# A helical minibinder against CoA pyrophosphatase

The target, a CoA pyrophosphatase from Pseudomonadota: MNLVRKIVDEIARGEITLLRERLLSTAPEVPQVPKRSDYDLGPGARPEGSRELTPAAVLVPVVARKEPTLLFTRRTPHLSRHAGQVSFPGGRVHDNDLSLVDTALREMQEETGIVRGNVRVAGFLESYETGTGFAILPVVGLLTDDFEVLPDPNEVEEVFEVPLAFLLDGGNRERRSMEWEGRRREFYAFTYGSHYIWGATAGILVSFADRLMGS

The starting binder, 69 residues long: MSEEAKESLEKFYEQFDDIQKMMKAMGKKHNLTKEQLKEELKTFLYMFYPNGEELYDYISEEDIDKLFN

Here is the predicted structure of the unmutated complex.
Amino acid sequence: MNLVRKIVDEIARGEITLLRERLLSTAPEVPQVPKRSDYDLGPGARPEGSRELTPAAVLVPVVARKEPTLLFTRRTPHLSRHAGQVSFPGGRVHDNDLSLVDTALREMQEETGIVRGNVRVAGFLESYETGTGFAILPVVGLLTDDFEVLPDPNEVEEVFEVPLAFLLDGGNRERRSMEWEGRRREFYAFTYGSHYIWGATAGILVSFADRLMGS
Amino acid sequence: MSEEAKESLEKFYEQFDDIQKMMKAMGKKHNLTKEQLKEELKTFLYMFYPNGEELYDYISEEDIDKLFN
């Protein structure tokens, strides 16, 4: 049984020892230059000059089902920025947040109704810079399978799950490109049924998969 | 809307005809549905425009539909 299978089987039992060994145990500083970014496949596309990144956090919710999954949101098309976009629960740091973990858990509860008591924080991924000027801390959390989903229809059209094994299979990781005005951009994507996962969400998924596989 | 998003939106409309040609060619070449074309447009804006992720939300549905026709 390979290491990835052992981790998946452990998660299915609601256990996180092997998962934690693959993750950062303390929240990384939100640095001026995060180690992962929308520019990982094409560093030359990064804008020149320094800019101050806006701190944000997302929860990477690992659901402890018999076949473990990751949980995502799809944003409501008519009411907010990023209409129809698939993402992890999360958002900007608010003044009253106690930590980036608190940001991730607050945003998850606001968007999905899943209460923070259903979450065991397992650890962290490297901070991720978006092309939109955010520095995102990905907080990996184990969700027990007895949670309730009550989406806020003003923010979230759908809450859905994708099998973890699908996302960890390298054959499902798409590497796409576009060209415009002589510039080439490369990025990761995943397609699962009608769901298209791309941009920063796909980049964070790749970061997660790489850490689990020891890359 | 941020100032960077305003500048990006202005540039988008300056380039509207060229983007329309690209989107129509892509849709025809790959036999894409309107929903698939919307996702391709979001990806394109994200990759090539400052604040591109939010830019889609500021483009009218009428103008989005025109890009695919």

The site combined strands bearing the target's M178, W180 and F187, bordered by R176 and R185, with loops carrying D38, H82, T132 and W198. The binder's first helix lay against W180, its second spanned strands and loops, and its third reached H82. All structures and binding outcomes here were computed, and none was tested by experiment.

Each candidate was compared with the baseline, the best design up to that point. Replacements were always in the binder; D38 and all residues numbered above 69 belong to the target.

## The surface around W180

The first candidate combined M22F, at a first-helix methionine resting on the target's W180, with E54R, at a third-helix position without a steady partner. With these introduced, predicted affinity fell sharply. No reliable binding pose emerged, so the contacts offered no explanation.

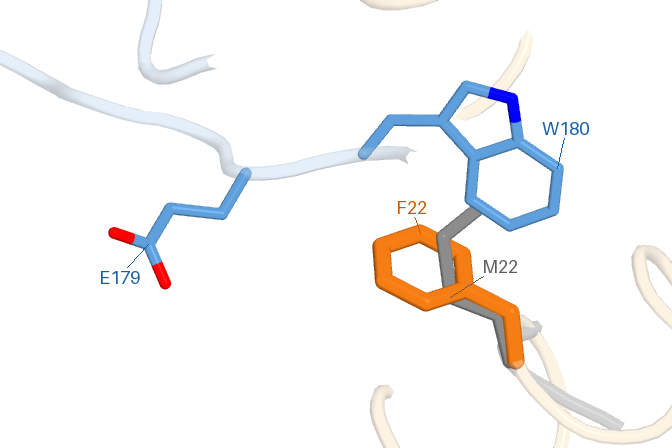
M22F overlaid on the baseline pose near E179 and W180, with the old side chain gray, the new one orange and target residues blue. In every panel, a dashed line is a polar contact in that particular model; the text counts only contacts that most of the models share.

F44Y came with E54Q and D57Y. The binder's F44 had packed against M178 and W180, while D57 had grazed the loop from S80 to A83. Introducing the three greatly lowered predicted affinity and left the binder's placement uncertain. Either tyrosine may have crowded the interface.

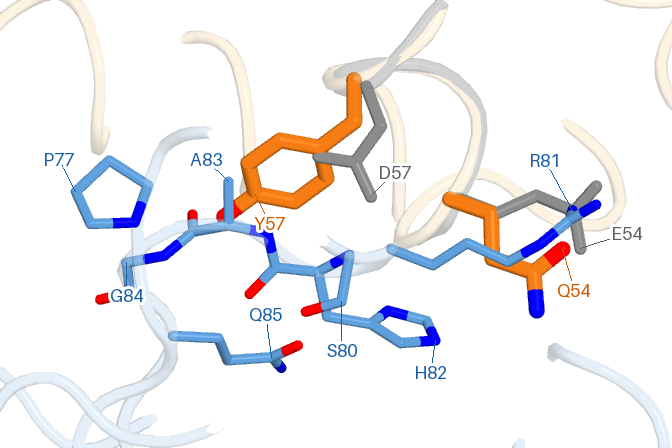
D57Y and E54Q overlaid on the baseline pose beside the target's S80 to Q85.

Another candidate joined F44R to M47I and Y58L. Near F44 on the second helix, M47 had touched R185 and F187; Y58 had no lasting contact. Their predicted effect was to weaken binding. The pose was unresolved, though arginine would plausibly suit the nonpolar M178 and W180 poorly.

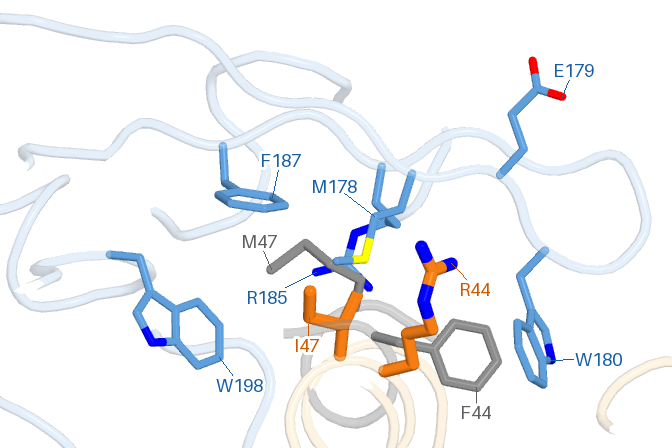
M47I and F44R with the target's M178, W180, R185 and F187.

M1W altered the binder's unengaged terminus, and Q15Y replaced a glutamine that lay on W180 and hydrogen-bonded to E181. With both in place, computed affinity dropped steeply, and the starting design remained the baseline. No dependable complex was found to show which replacement mattered.

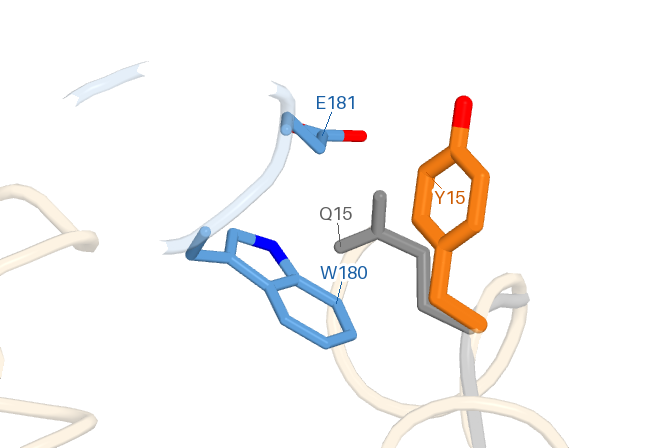
Q15Y overlaid on the baseline pose beside the target's W180 and E181.

## The patch at M178 and F187

T43V changed a second-helix threonine seated against M178 and F187. Introducing it greatly raised predicted affinity, and this candidate became the baseline. Valine kept both contacts and also reached W198. It has nearly the shape of threonine, with a methyl in place of the hydroxyl, so it probably fitted the same space without the cost of burying a polar group.

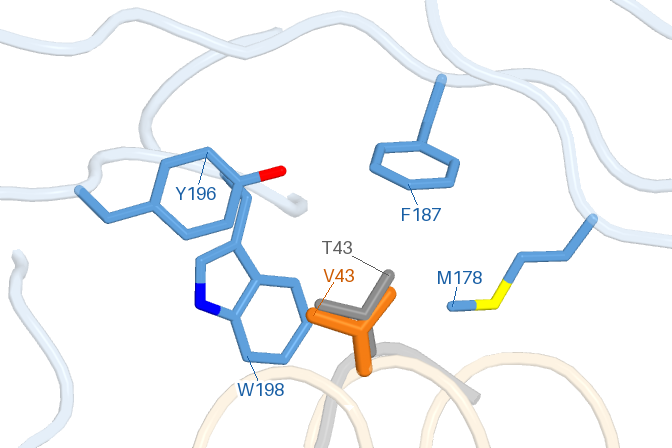
T43V among the target's M178, F187, Y196 and W198.

M47L and E53D followed. M47 had lain against R185 and F187, its backbone hydrogen-bonded to R185, while E53 on the third helix had touched H82 and T132. What the pair did to modelled binding was strengthen it, and both were carried forward. L47 kept the old contacts and added M178; D53 kept its packing and gained a backbone hydrogen bond to H82. Elsewhere, the binder's E40 met M178, and F48 lost its backbone bond to R183. Branched leucine may have filled the patch better, although neither replacement was tested alone.

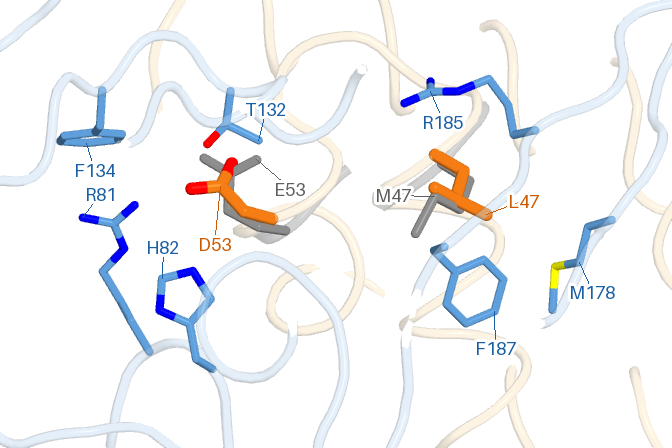
M47L and E53D with the target's H82, T132, M178, R185 and F187.

V43F, F44V and D53E swapped the neighbouring side chains that covered M178, W180, F187 and W198, and restored glutamate beside H82. With these introduced, predicted affinity fell far below the baseline. No convincing pose remained, suggesting that the placement of nonpolar bulk mattered as well as its amount.

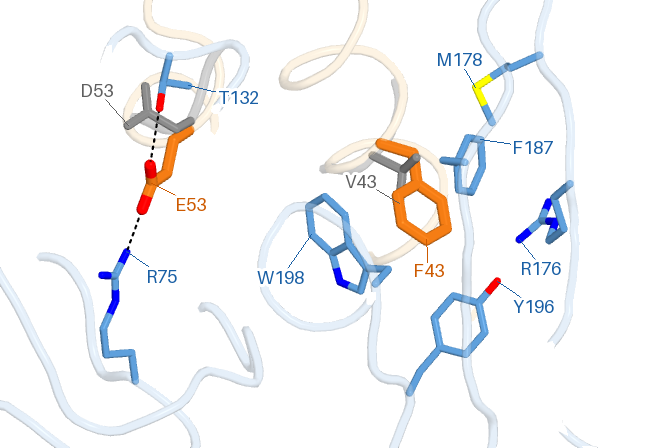
V43F and D53E with the target's T132, M178, F187 and W198.

## The rim at R176 and the H82 loop

The next candidate carried M26L, H30E and E40Q. On the first helix, M26 had only brushed M178 and H30 had no stable contact; on the second, E40 had touched M178 and formed a salt bridge with R176. Introducing the three raised predicted affinity, and all entered the baseline. E30 now paired with R176, while Q40 packed against M178 and Y196 and hydrogen-bonded to the latter. L26 stayed marginal, and the binder's Y46 gained a hydrogen bond to the backbone of G131. Relocating the negative charge may have freed position 40 for Y196, but the individual contributions were not separated.

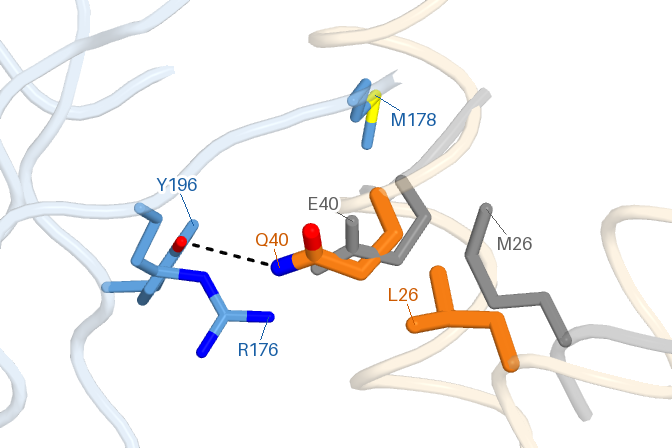
E40Q and M26L near the target's R176, M178 and Y196.

D57N neutralized an aspartate that had hydrogen-bonded to the backbone of H82. Its predicted effect was to leave binding about as it was, and it was not adopted. Asparagine bonded to the backbones of P77 and L79 instead, and D53 added a backbone-to-backbone bond with H82. The binder's E39 and K42 lost contacts with W198, perhaps offsetting those gains.

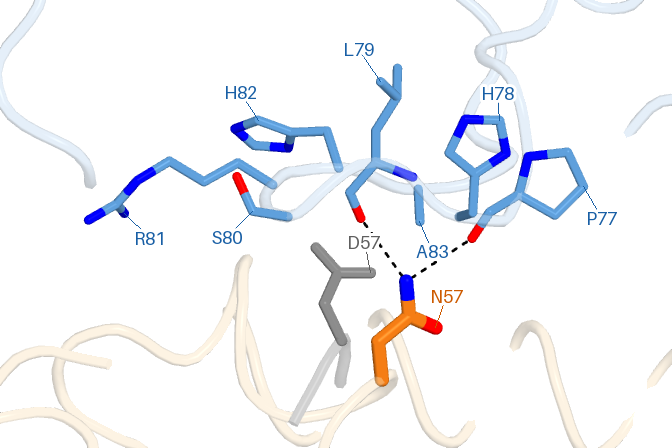
D57N beside the target's P77 to A83.

K28E reversed a first-helix charge that had no regular contact with the target. With it introduced, computed affinity held roughly steady, and the baseline kept lysine. Glutamate found no partner either, which probably explained the indifference, although D53 lost a salt bridge to R81.

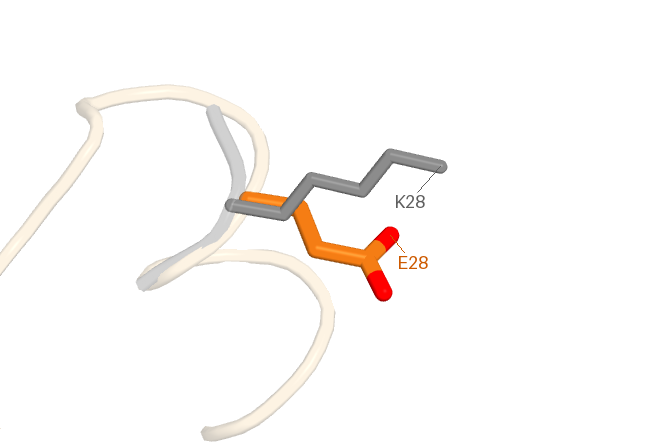
K28E, with no target residue near enough to be drawn.

## The second helix and its neighbours

Q40D, V43F and Y46F came together. Q40 had engaged M178 and Y196, V43 the nonpolar patch, and Y46 the target's D38, G131, T132 and W198. Introducing them lowered predicted affinity severely, with no trustworthy pose. Phenylalanine lacks the hydroxyl with which tyrosine forms hydrogen bonds, but charge at 40 or bulk at 43 could equally have been responsible.

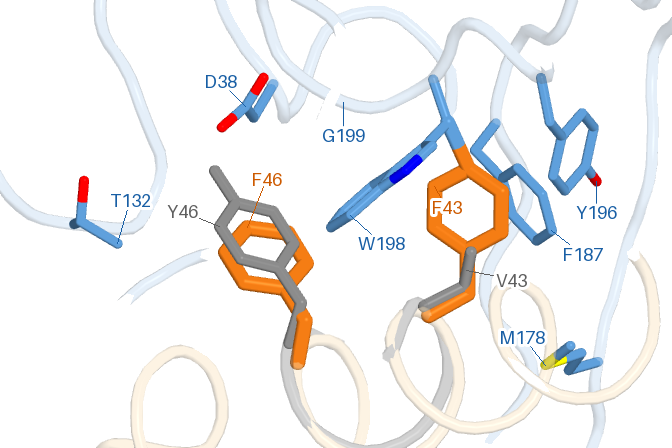
Y46F and V43F with the target's D38, T132, F187 and W198.

F44I, L47N and F48H replaced side chains that jointly covered the strands, with F48 spanning M178, E179, W180, R183 and R185. What they did to modelled binding was weaken it greatly. The binder could not be placed with confidence; smaller or more polar groups probably covered this surface less well.

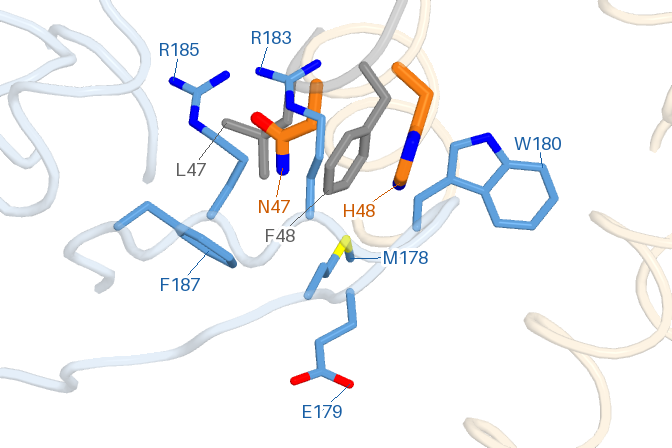
L47N and F48H overlaid on the baseline pose near the target's M178, W180, R185 and F187.

Q15N shortened the partner of W180 and E181, E30Y removed the charge facing R176, and L47M restored methionine beside F187. With all three introduced, expected affinity fell steeply, and no clear pose survived. Methionine had been compatible with the starting pose, so the other two were likelier causes, though unproven.

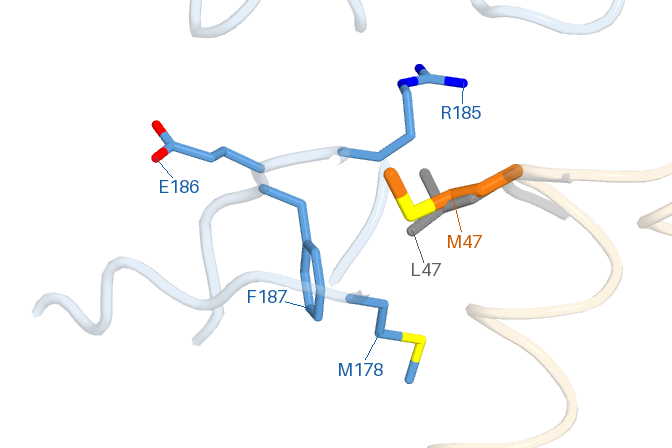
L47M overlaid on the baseline pose near the target's M178, R185 and F187.

F44N alone replaced the ring lying on M178 and W180. Introducing it lowered predicted affinity. Asparagine kept M178 but lost W180, and Q40 parted from M178 and Y196, although D57 gained a bond to the backbone of A83. A small amide apparently could not reproduce the ring's broad nonpolar contact.

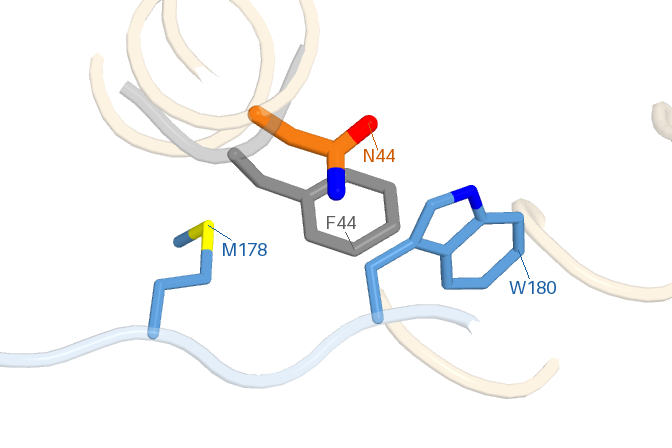
F44N beside the target's M178 and W180.

D57E lengthened the third-helix aspartate bonded to the backbone of H82. Its computed effect was to leave binding essentially unchanged, so aspartate stayed. Glutamate rested against H78 and A83, while E39 and K42 again lost contacts with W198. The loop seemed to accept modest polar side chains in several arrangements.

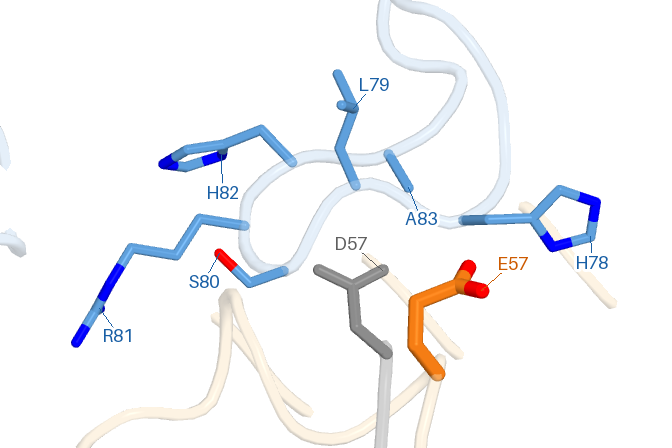
D57E beside the target's H78 to A83.

F44W enlarged the ring on M178 and W180, while Y46R replaced the tyrosine bonded to the target's D38 and G131. With both introduced, predicted affinity dropped sharply and no pose was well supported. Arginine could in principle pair with D38, but losing the tyrosine's packing, or crowding at 44, may have cost more.

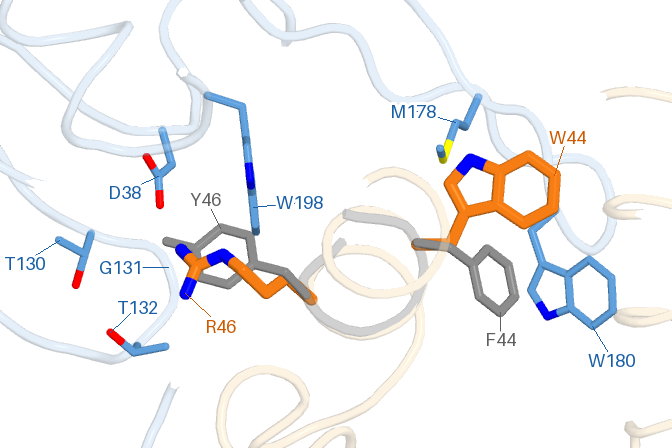
Y46R and F44W overlaid on the baseline pose near the target's D38, T132, W180 and W198.

V43F was then tried alone, at the valine touching M178, F187 and W198. Introducing it greatly lowered predicted affinity. Phenylalanine retained only W198, and D53 lost a hydrogen bond to H82. The ring was probably too large for the space, which may also have hurt the earlier candidates containing it.

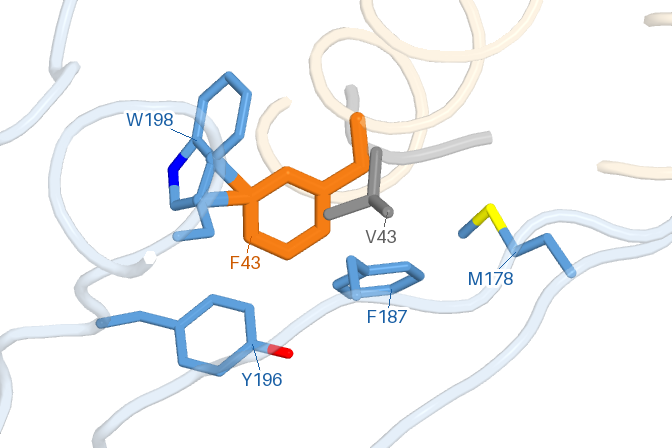
V43F among the target's M178, F187, Y196 and W198.

## The polar margins

Q15E, Q40I and E54R changed one residue on each helix. Q15 had hydrogen-bonded to E181 and Q40 to Y196, while E54 in this baseline formed a salt bridge with R81. Their predicted effect was to weaken binding greatly. E15 still touched W180 but sat near the negative E181, R54 approached the positive R75, and I40 only skimmed its neighbours. Y46 and D53 also lost polar contacts, despite new packing by the binder's D57 and E61. Charge repulsion and lost hydrogen bonds probably acted together.

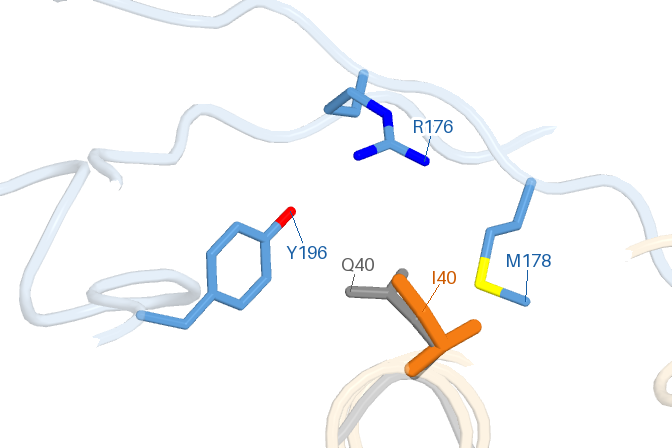
Q40I near the target's R176, M178 and Y196.

## The whole interface

The best design carried M26L, H30E, E40Q, T43V, M47L and E53D, and was predicted to bind far better than the starting design, with a confidently modelled interface.

Its sequence: MSEEAKESLEKFYEQFDDIQKMMKALGKKENLTKEQLKEQLKVFLYLFYPNGDELYDYISEEDIDKLFN

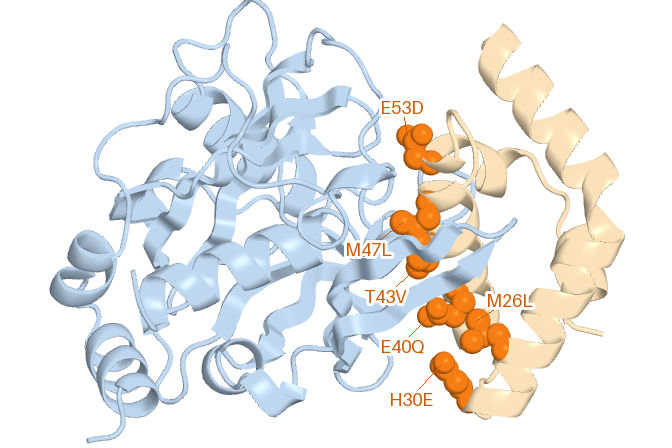
The final complex, with the target pale blue, the binder pale orange and side chains that differ from the start as orange spheres.

The predictions favored a closely fitted nonpolar face on the binder's second helix, laid over the target's M178, W180, F187 and W198. Single replacements supported a small nonpolar valine at 43, over threonine or phenylalanine, and phenylalanine over asparagine at 44. Support for a hydrogen-bonding tyrosine at 46, leucine at 47 and phenylalanine at 48 came only from combined replacements.

Around that core, the favored design matched polar partners, binder to target: Q15 to E181, E30 to R176, Q40 to Y196, and acidic D53 and E54 to R81. Position 28 tolerated charge reversal, and 57 accepted asparagine or glutamate. The predictions argued against bulk at 43, small polar or charged groups in the nonpolar core and, less certainly, like charges near the target's E181 and R75.